The binder covers a mostly helical surface of a DUF1367 family protein, where nonpolar side chains lie between a lysine-bearing loop and a stretch of strand with charged residues in and around it. The binder itself is a helical miniprotein of 63 residues. All structures here are models, and the binding effects estimated from them have not been tested at the bench.

Target sequence: MELFCTNTARGLVPNYDSDFEEKKKLKIGEVYKVKVTKARNYHFHRKYFALINCAWEYQNQGVTDHFKNNVDLFRKTVEMSAGHCDTIYSIPRNEWIETPKSISFEKMDEIEFQTLYEKVKDVLFSVFLKKISEEEFMRNLVNF

Starting binder: QTLYESLNPEAQNLYMFYLLIAQESKSPRIALDFIKGFLNDDDFDDDDKRVKRYFIEYLLRRL

The binder's first helix runs across target residues T77, M80, S81 and V123 to F128, reaching R93 and E98 at its far end. Its second helix faces target V63 and H66, while the following loop and the start of the third helix lie by target K130 and K131. Each mutant is built on and compared with the template, meaning the best design so far.

E10A, in the first helix, gives a predicted gain. The glutamate rests against target S126, whereas alanine only grazes it. Less contact does not explain the improvement, though alanine's strong helix preference, or the removal of a charge from the interface edge, may help. A10 goes into the template.

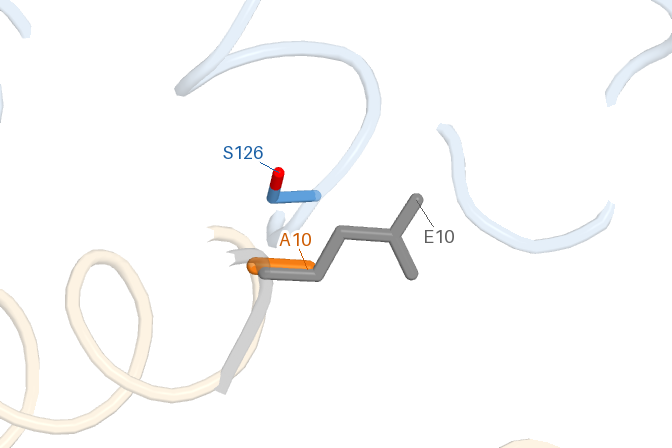
E10A beside target S126, with the old side chain in gray, the new one in orange and target residues in blue. Throughout, dashed lines are the polar contacts of just the one model drawn; the text follows the consensus of the predictions, so the two can differ.

F34G, in the second helix, produces a large predicted loss. The phenylalanine lies against target H66, and with glycine there the binder cannot be placed reliably on the target. Glycine removes the whole ring and makes a helix more flexible, so both the interface and the binder's own fold could suffer.

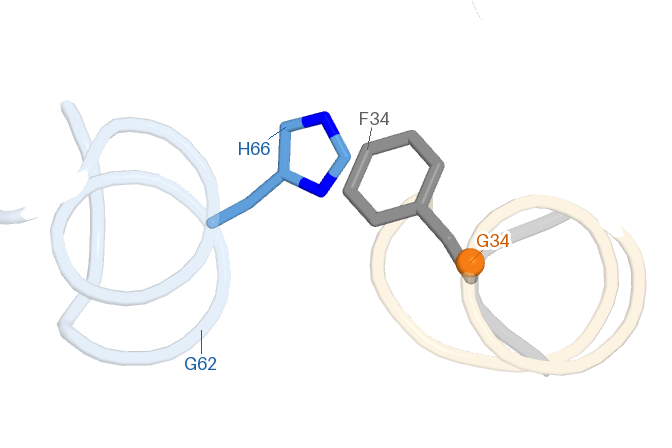
F34G with target G62 and H66.

The double mutant N13S/F38Y also shows a large predicted loss, and its bound arrangement is uncertain. In the template, N13 touches target V123 and hydrogen-bonds to S126, while F38 sits among target V63, V127 and F128. Serine may be too short to keep the hydrogen bond, and tyrosine may push a hydroxyl into nonpolar surroundings. The two effects cannot be separated here.

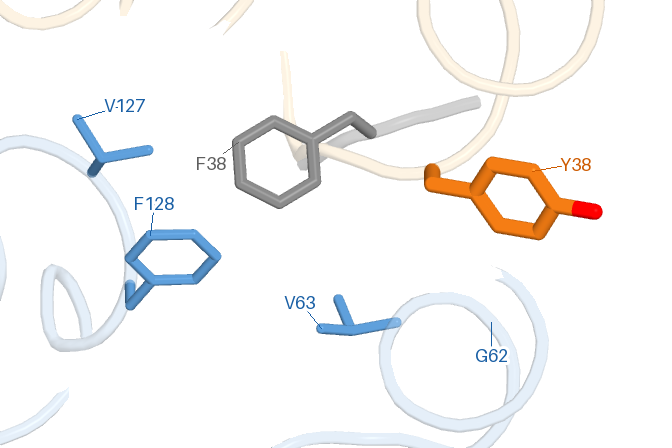
F38Y with target G62, V63, V127 and F128.

F44L, in the loop after the second helix, brings a large predicted gain. Both side chains lean on target K130, and the only new contact is a distant one, between binder L20 and target E98. That hardly accounts for the size of the effect. Perhaps the smaller leucine lets the loop, and with it the whole binder, settle better. L44 is carried forward.

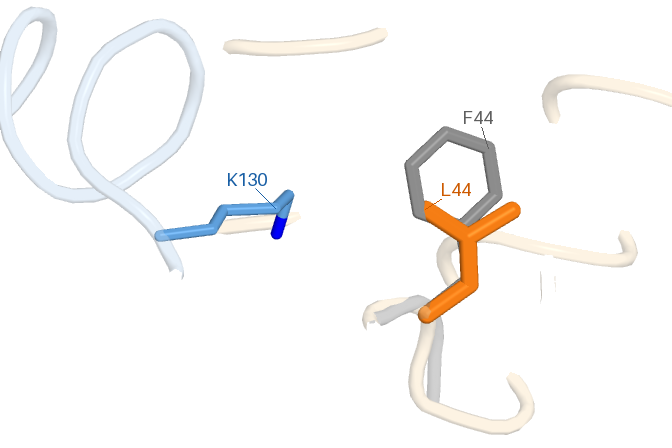
F44L next to target K130.

With F17I, predicted binding is essentially unchanged. From the middle of the first helix, F17 contacts target T77, V127 and F128. Isoleucine keeps these and adds target S81 and V123. Nearby, binder L20 picks up target T77 and binder F34 picks up target V63, but binder I21 leaves target H66. The packing seems to be redistributed without improving, and the template keeps F17.

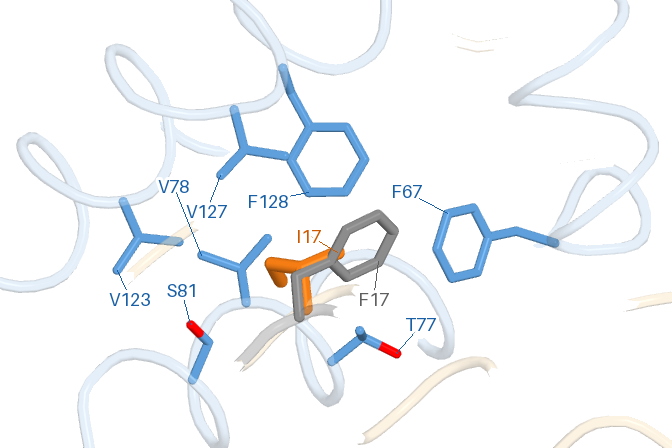
F17I among target T77, S81, V123, V127 and F128.

A10P/F34H leads to a large predicted loss. A10 only brushes target S126 and F34 rests on target H66, but the mutant gives no dependable complex for comparison. Proline lacks the backbone NH used in helical hydrogen bonding, and histidine is smaller and more polar than phenylalanine. Either substitution could be responsible.

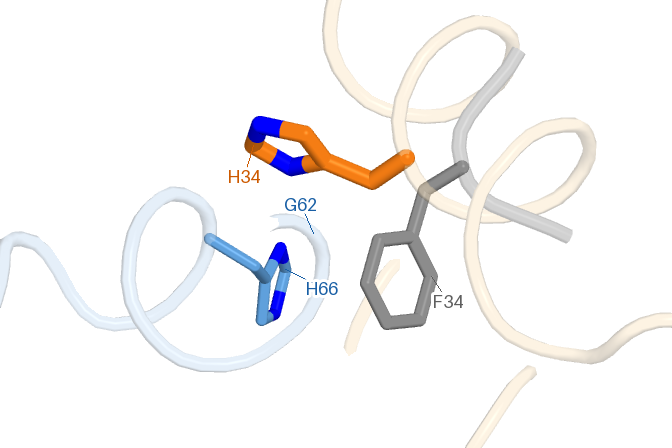
F34H with target G62 and H66.

For E24D/F38K, the result is a large predicted loss, again without a trustworthy placement. E24, at the end of the first helix, has only marginal contact with target E98. The likelier cause is therefore the lysine, which would put a charge where F38 meets the nonpolar target residues V63, V127 and F128, although this pair alone cannot establish that.

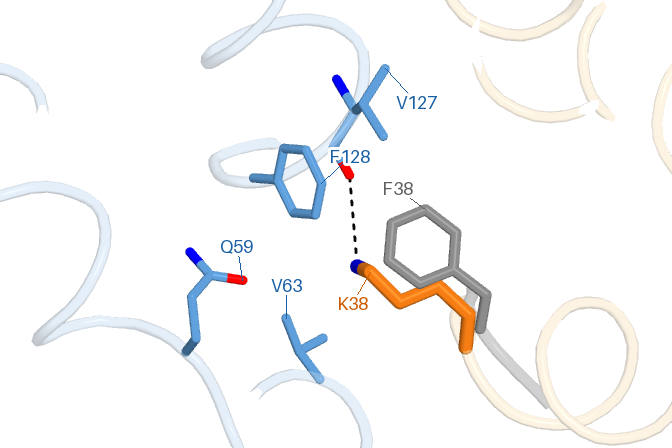
F38K with target Q59, V63, V127 and F128.

E24N makes no appreciable difference to predicted binding. A glancing contact with target E98 gives way to an equally faint one with target R93. Meanwhile, binder Q23 loses its contact with target I97 and its hydrogen bond to the backbone of target E98. Any benefit from removing an acid near another acid may be offset by these losses, and the substitution is not kept.

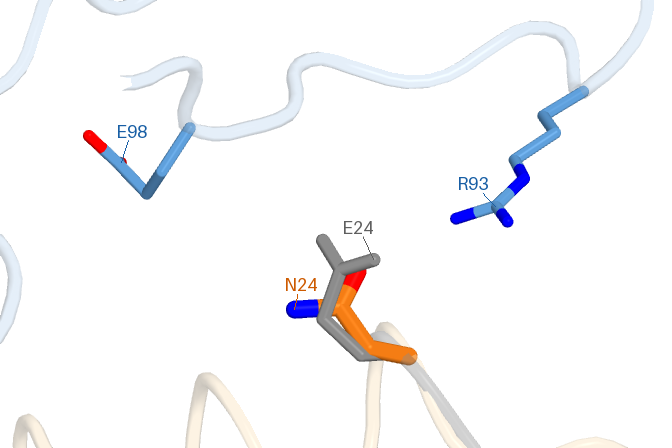
E24N near target R93 and E98.

Q23Y/F38P comes out as a large predicted loss. Tyrosine preserves the backbone hydrogen bond to target R93 and the contact with I97, but drops glutamine's bond to the target E98 backbone. Proline sits by target G62 and V63, with a backbone hydrogen bond to target N60, and gives up target V127 and F128.

Elsewhere, binder L39 shifts from target K130 to F128, and binder M16 and L20 lose target S81 and E98, respectively. A proline that distorts the second helix and uncovers the nonpolar patch is a plausible cause, but the tyrosine may contribute.

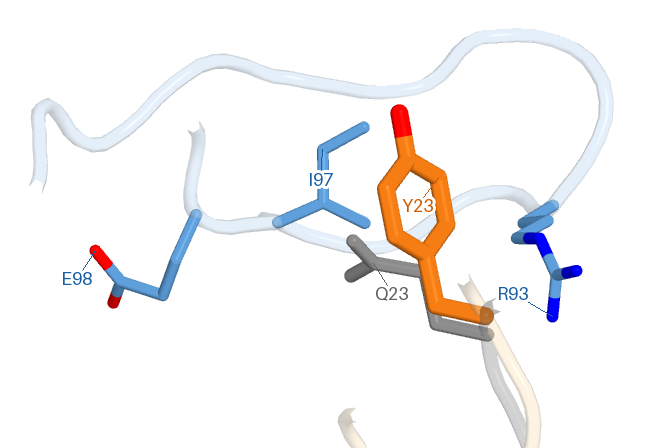
Q23Y with target R93, I97 and E98.

A predicted loss follows from L20M/L44Q. Methionine retains leucine's contacts with target M80 and E98 but not S81. In the loop, glutamine has no lasting contact with the target, although binder D43 now touches target K130 in place of L44. Leucine probably suits the hydrocarbon stem of that lysine better than a polar amide does, but the cost could come from either position.

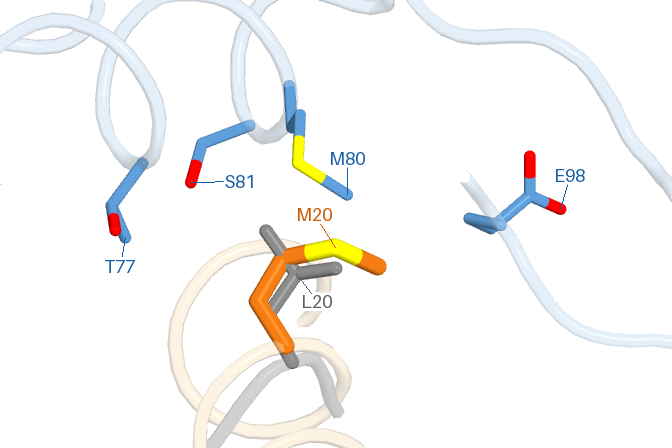
L20M with target T77, M80, S81 and E98.

F38K on its own causes a large predicted loss. The ring that lay against target V63, V127 and F128 is gone, and no reliable binding mode emerges. Lysine here is thus enough to do the damage without E24D, presumably because its charged tip would have to shed water with no acidic partner in that patch.

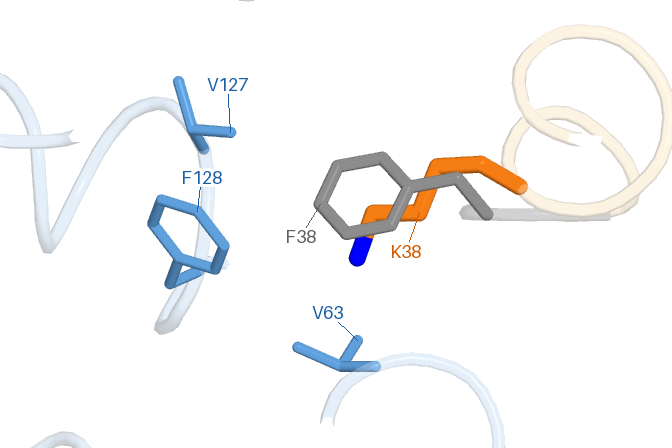
F38K with target V63, V127 and F128.

L19K, in the first helix, yields a predicted gain. The leucine has no consistent contact with the target, whereas lysine forms a salt bridge with target E98. Binder L20 loses its contact with that glutamate, apparently an acceptable trade. Unlike position 38, this site offers lysine an opposite charge within reach. K19 joins the template.

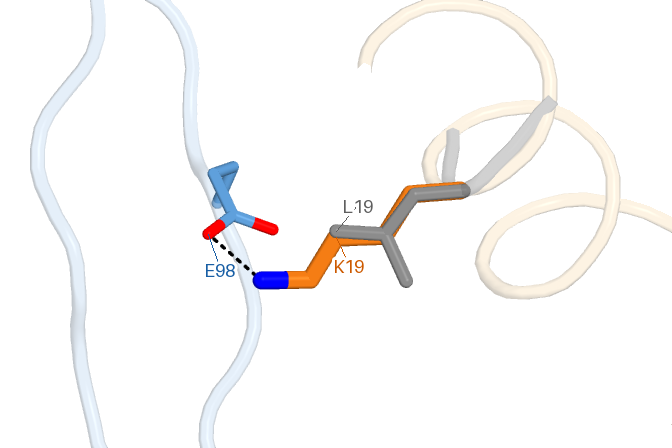
L19K beside target E98.

F38M registers a predicted loss. Methionine still reaches target V127 and F128 but misses V63. Binder F17 gains target F67, while binder M16 loses target S81. The penalty is milder than with lysine, which suggests that a flexible nonpolar chain can partly stand in for the ring, though it covers the patch less fully.

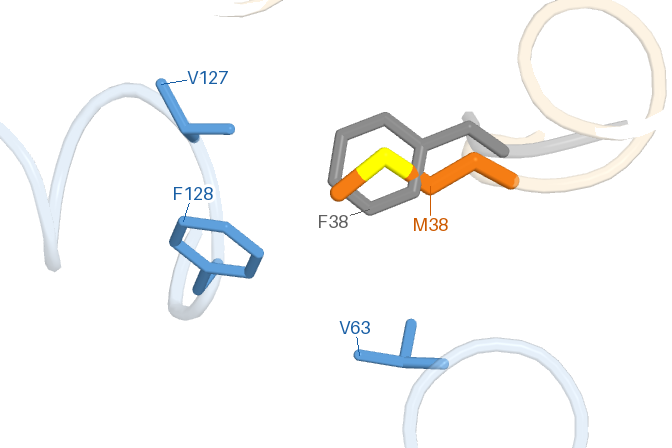
F38M with target V63, V127 and F128.

L20I/E24H delivers a predicted gain. Isoleucine keeps target M80 and exchanges S81 for E98. Where E24 has no stable contact in this template, histidine lies against target M80 and hydrogen-bonds to the backbone of target E98. A ring that can both pack and hydrogen-bond seems well suited to this junction of helix and strand. Neither substitution is tested alone, so the credit belongs to the pair, and both are kept.

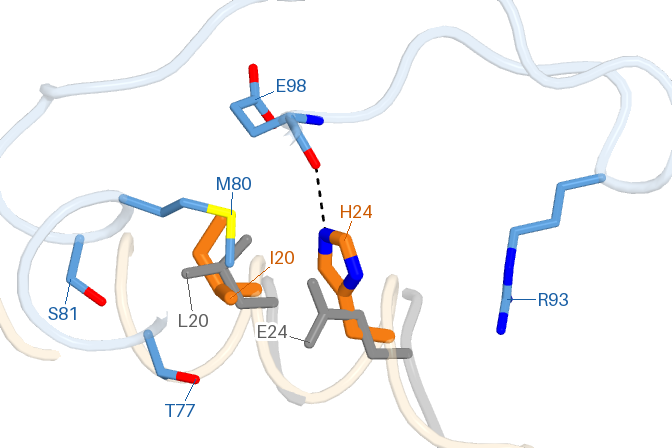
L20I/E24H with target T77, M80, S81, R93 and E98.

D48N, in the third helix, leaves predicted binding about where it was. The aspartate's salt bridge with target K130 dwindles to a slight touch, while binder N13 gains a hydrogen bond to target D122. Either that bond compensates or the salt bridge is worth little, as is common for charge pairs exposed to water. D48 stays.

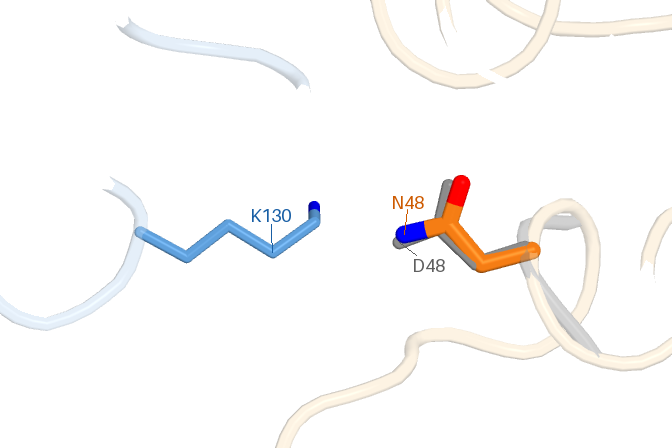
D48N next to target K130.

K26E, in the loop after the first helix, gives neither a predicted gain nor a loss. The lysine sits near the like charge of target K68, and glutamate turns this into a salt bridge. The contacts alone would suggest an improvement, so perhaps these flexible loop residues are too well hydrated for it to matter. The template retains K26.

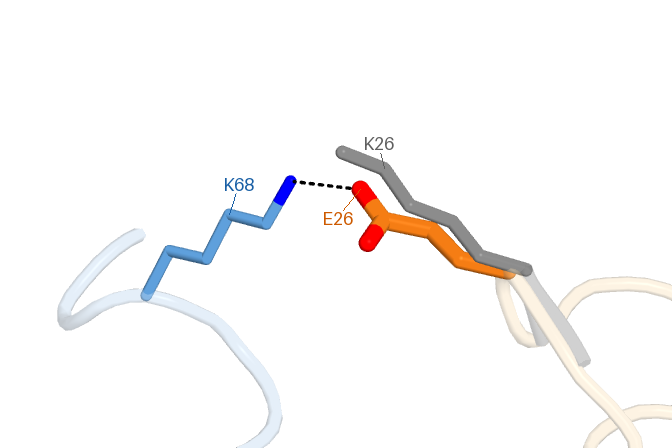
K26E beside target K68.

M16Q is roughly neutral for predicted binding. Methionine and glutamine are similar in length, and both rest against target S81 from the first helix. This small polar partner apparently has little preference between a thioether and an amide. The substitution is not carried forward.

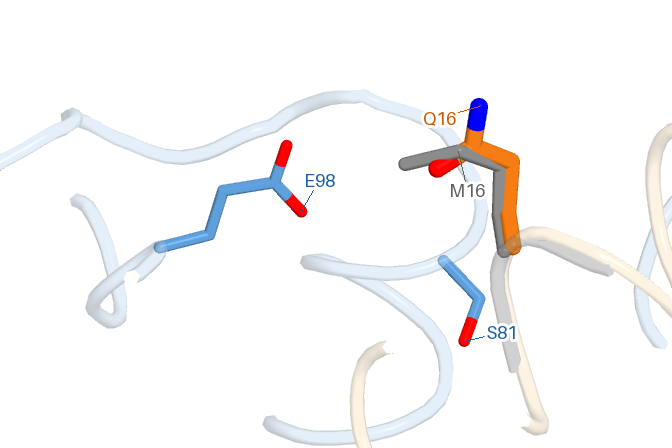
M16Q with target S81 and E98.

After A22F, predicted binding holds about level. Alanine scarcely reaches target R93, whereas phenylalanine lies against it and adds a backbone hydrogen bond. Binder L44 also regains contact with target K130. The extra contacts bring no evident benefit, possibly because restraining a mobile arginine costs about as much as it returns. A22 remains.

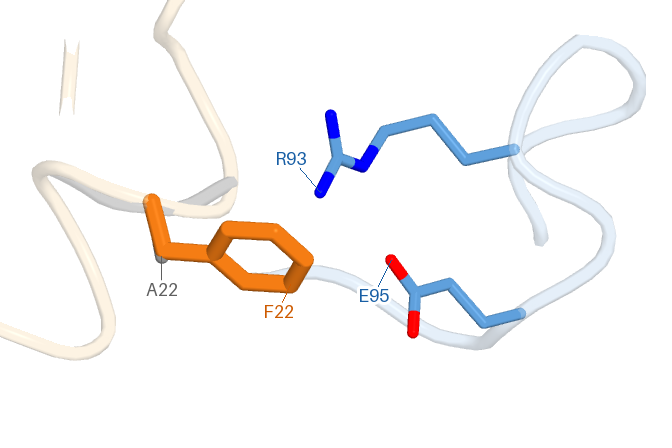
A22F with target R93 and E95.

The best design of the series is E10A/L19K/L20I/E24H/F44L, which has a confidently modeled interface and shows a large predicted gain over the starting binder.

Its sequence: QTLYESLNPAAQNLYMFYKIIAQHSKSPRIALDFIKGFLNDDDLDDDDKRVKRYFIEYLLRRL

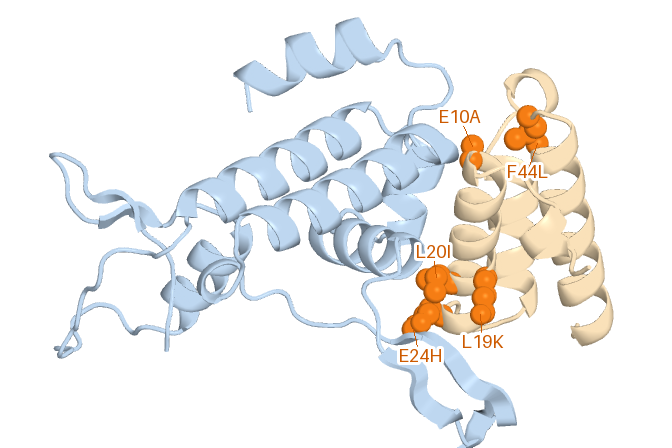
The final complex, with the target in pale blue, the binder in pale orange and the side chains that differ from the start as orange spheres.

Against this target, the predictions favor phenylalanine at binder position 38, spanning target V63, V127 and F128, and at position 34, against target H66. Position 17 extends that nonpolar core and accepts either phenylalanine or isoleucine. Binder L14 and I21 add packing in the model and N13 hydrogen-bonds to target S126, though none of these is varied alone.

Around target M80 and E98, the favored arrangement is lysine at binder position 19 for a salt bridge, with I20 and H24 together supplying packing and a hydrogen bond to the target backbone, alongside the polar contacts of Q23. Smaller side chains are preferred at two other binder sites: alanine over glutamate at 10, and leucine over phenylalanine at 44.

The predictions argue against lysine or methionine at 38 and glycine at 34. Helical prolines also look risky, although they appear only in double mutants. Charge pairing with target K68 or K130 and extra bulk against target R93 make little difference, so the predicted priorities are to keep the nonpolar patch covered and to complement the surface around target E98.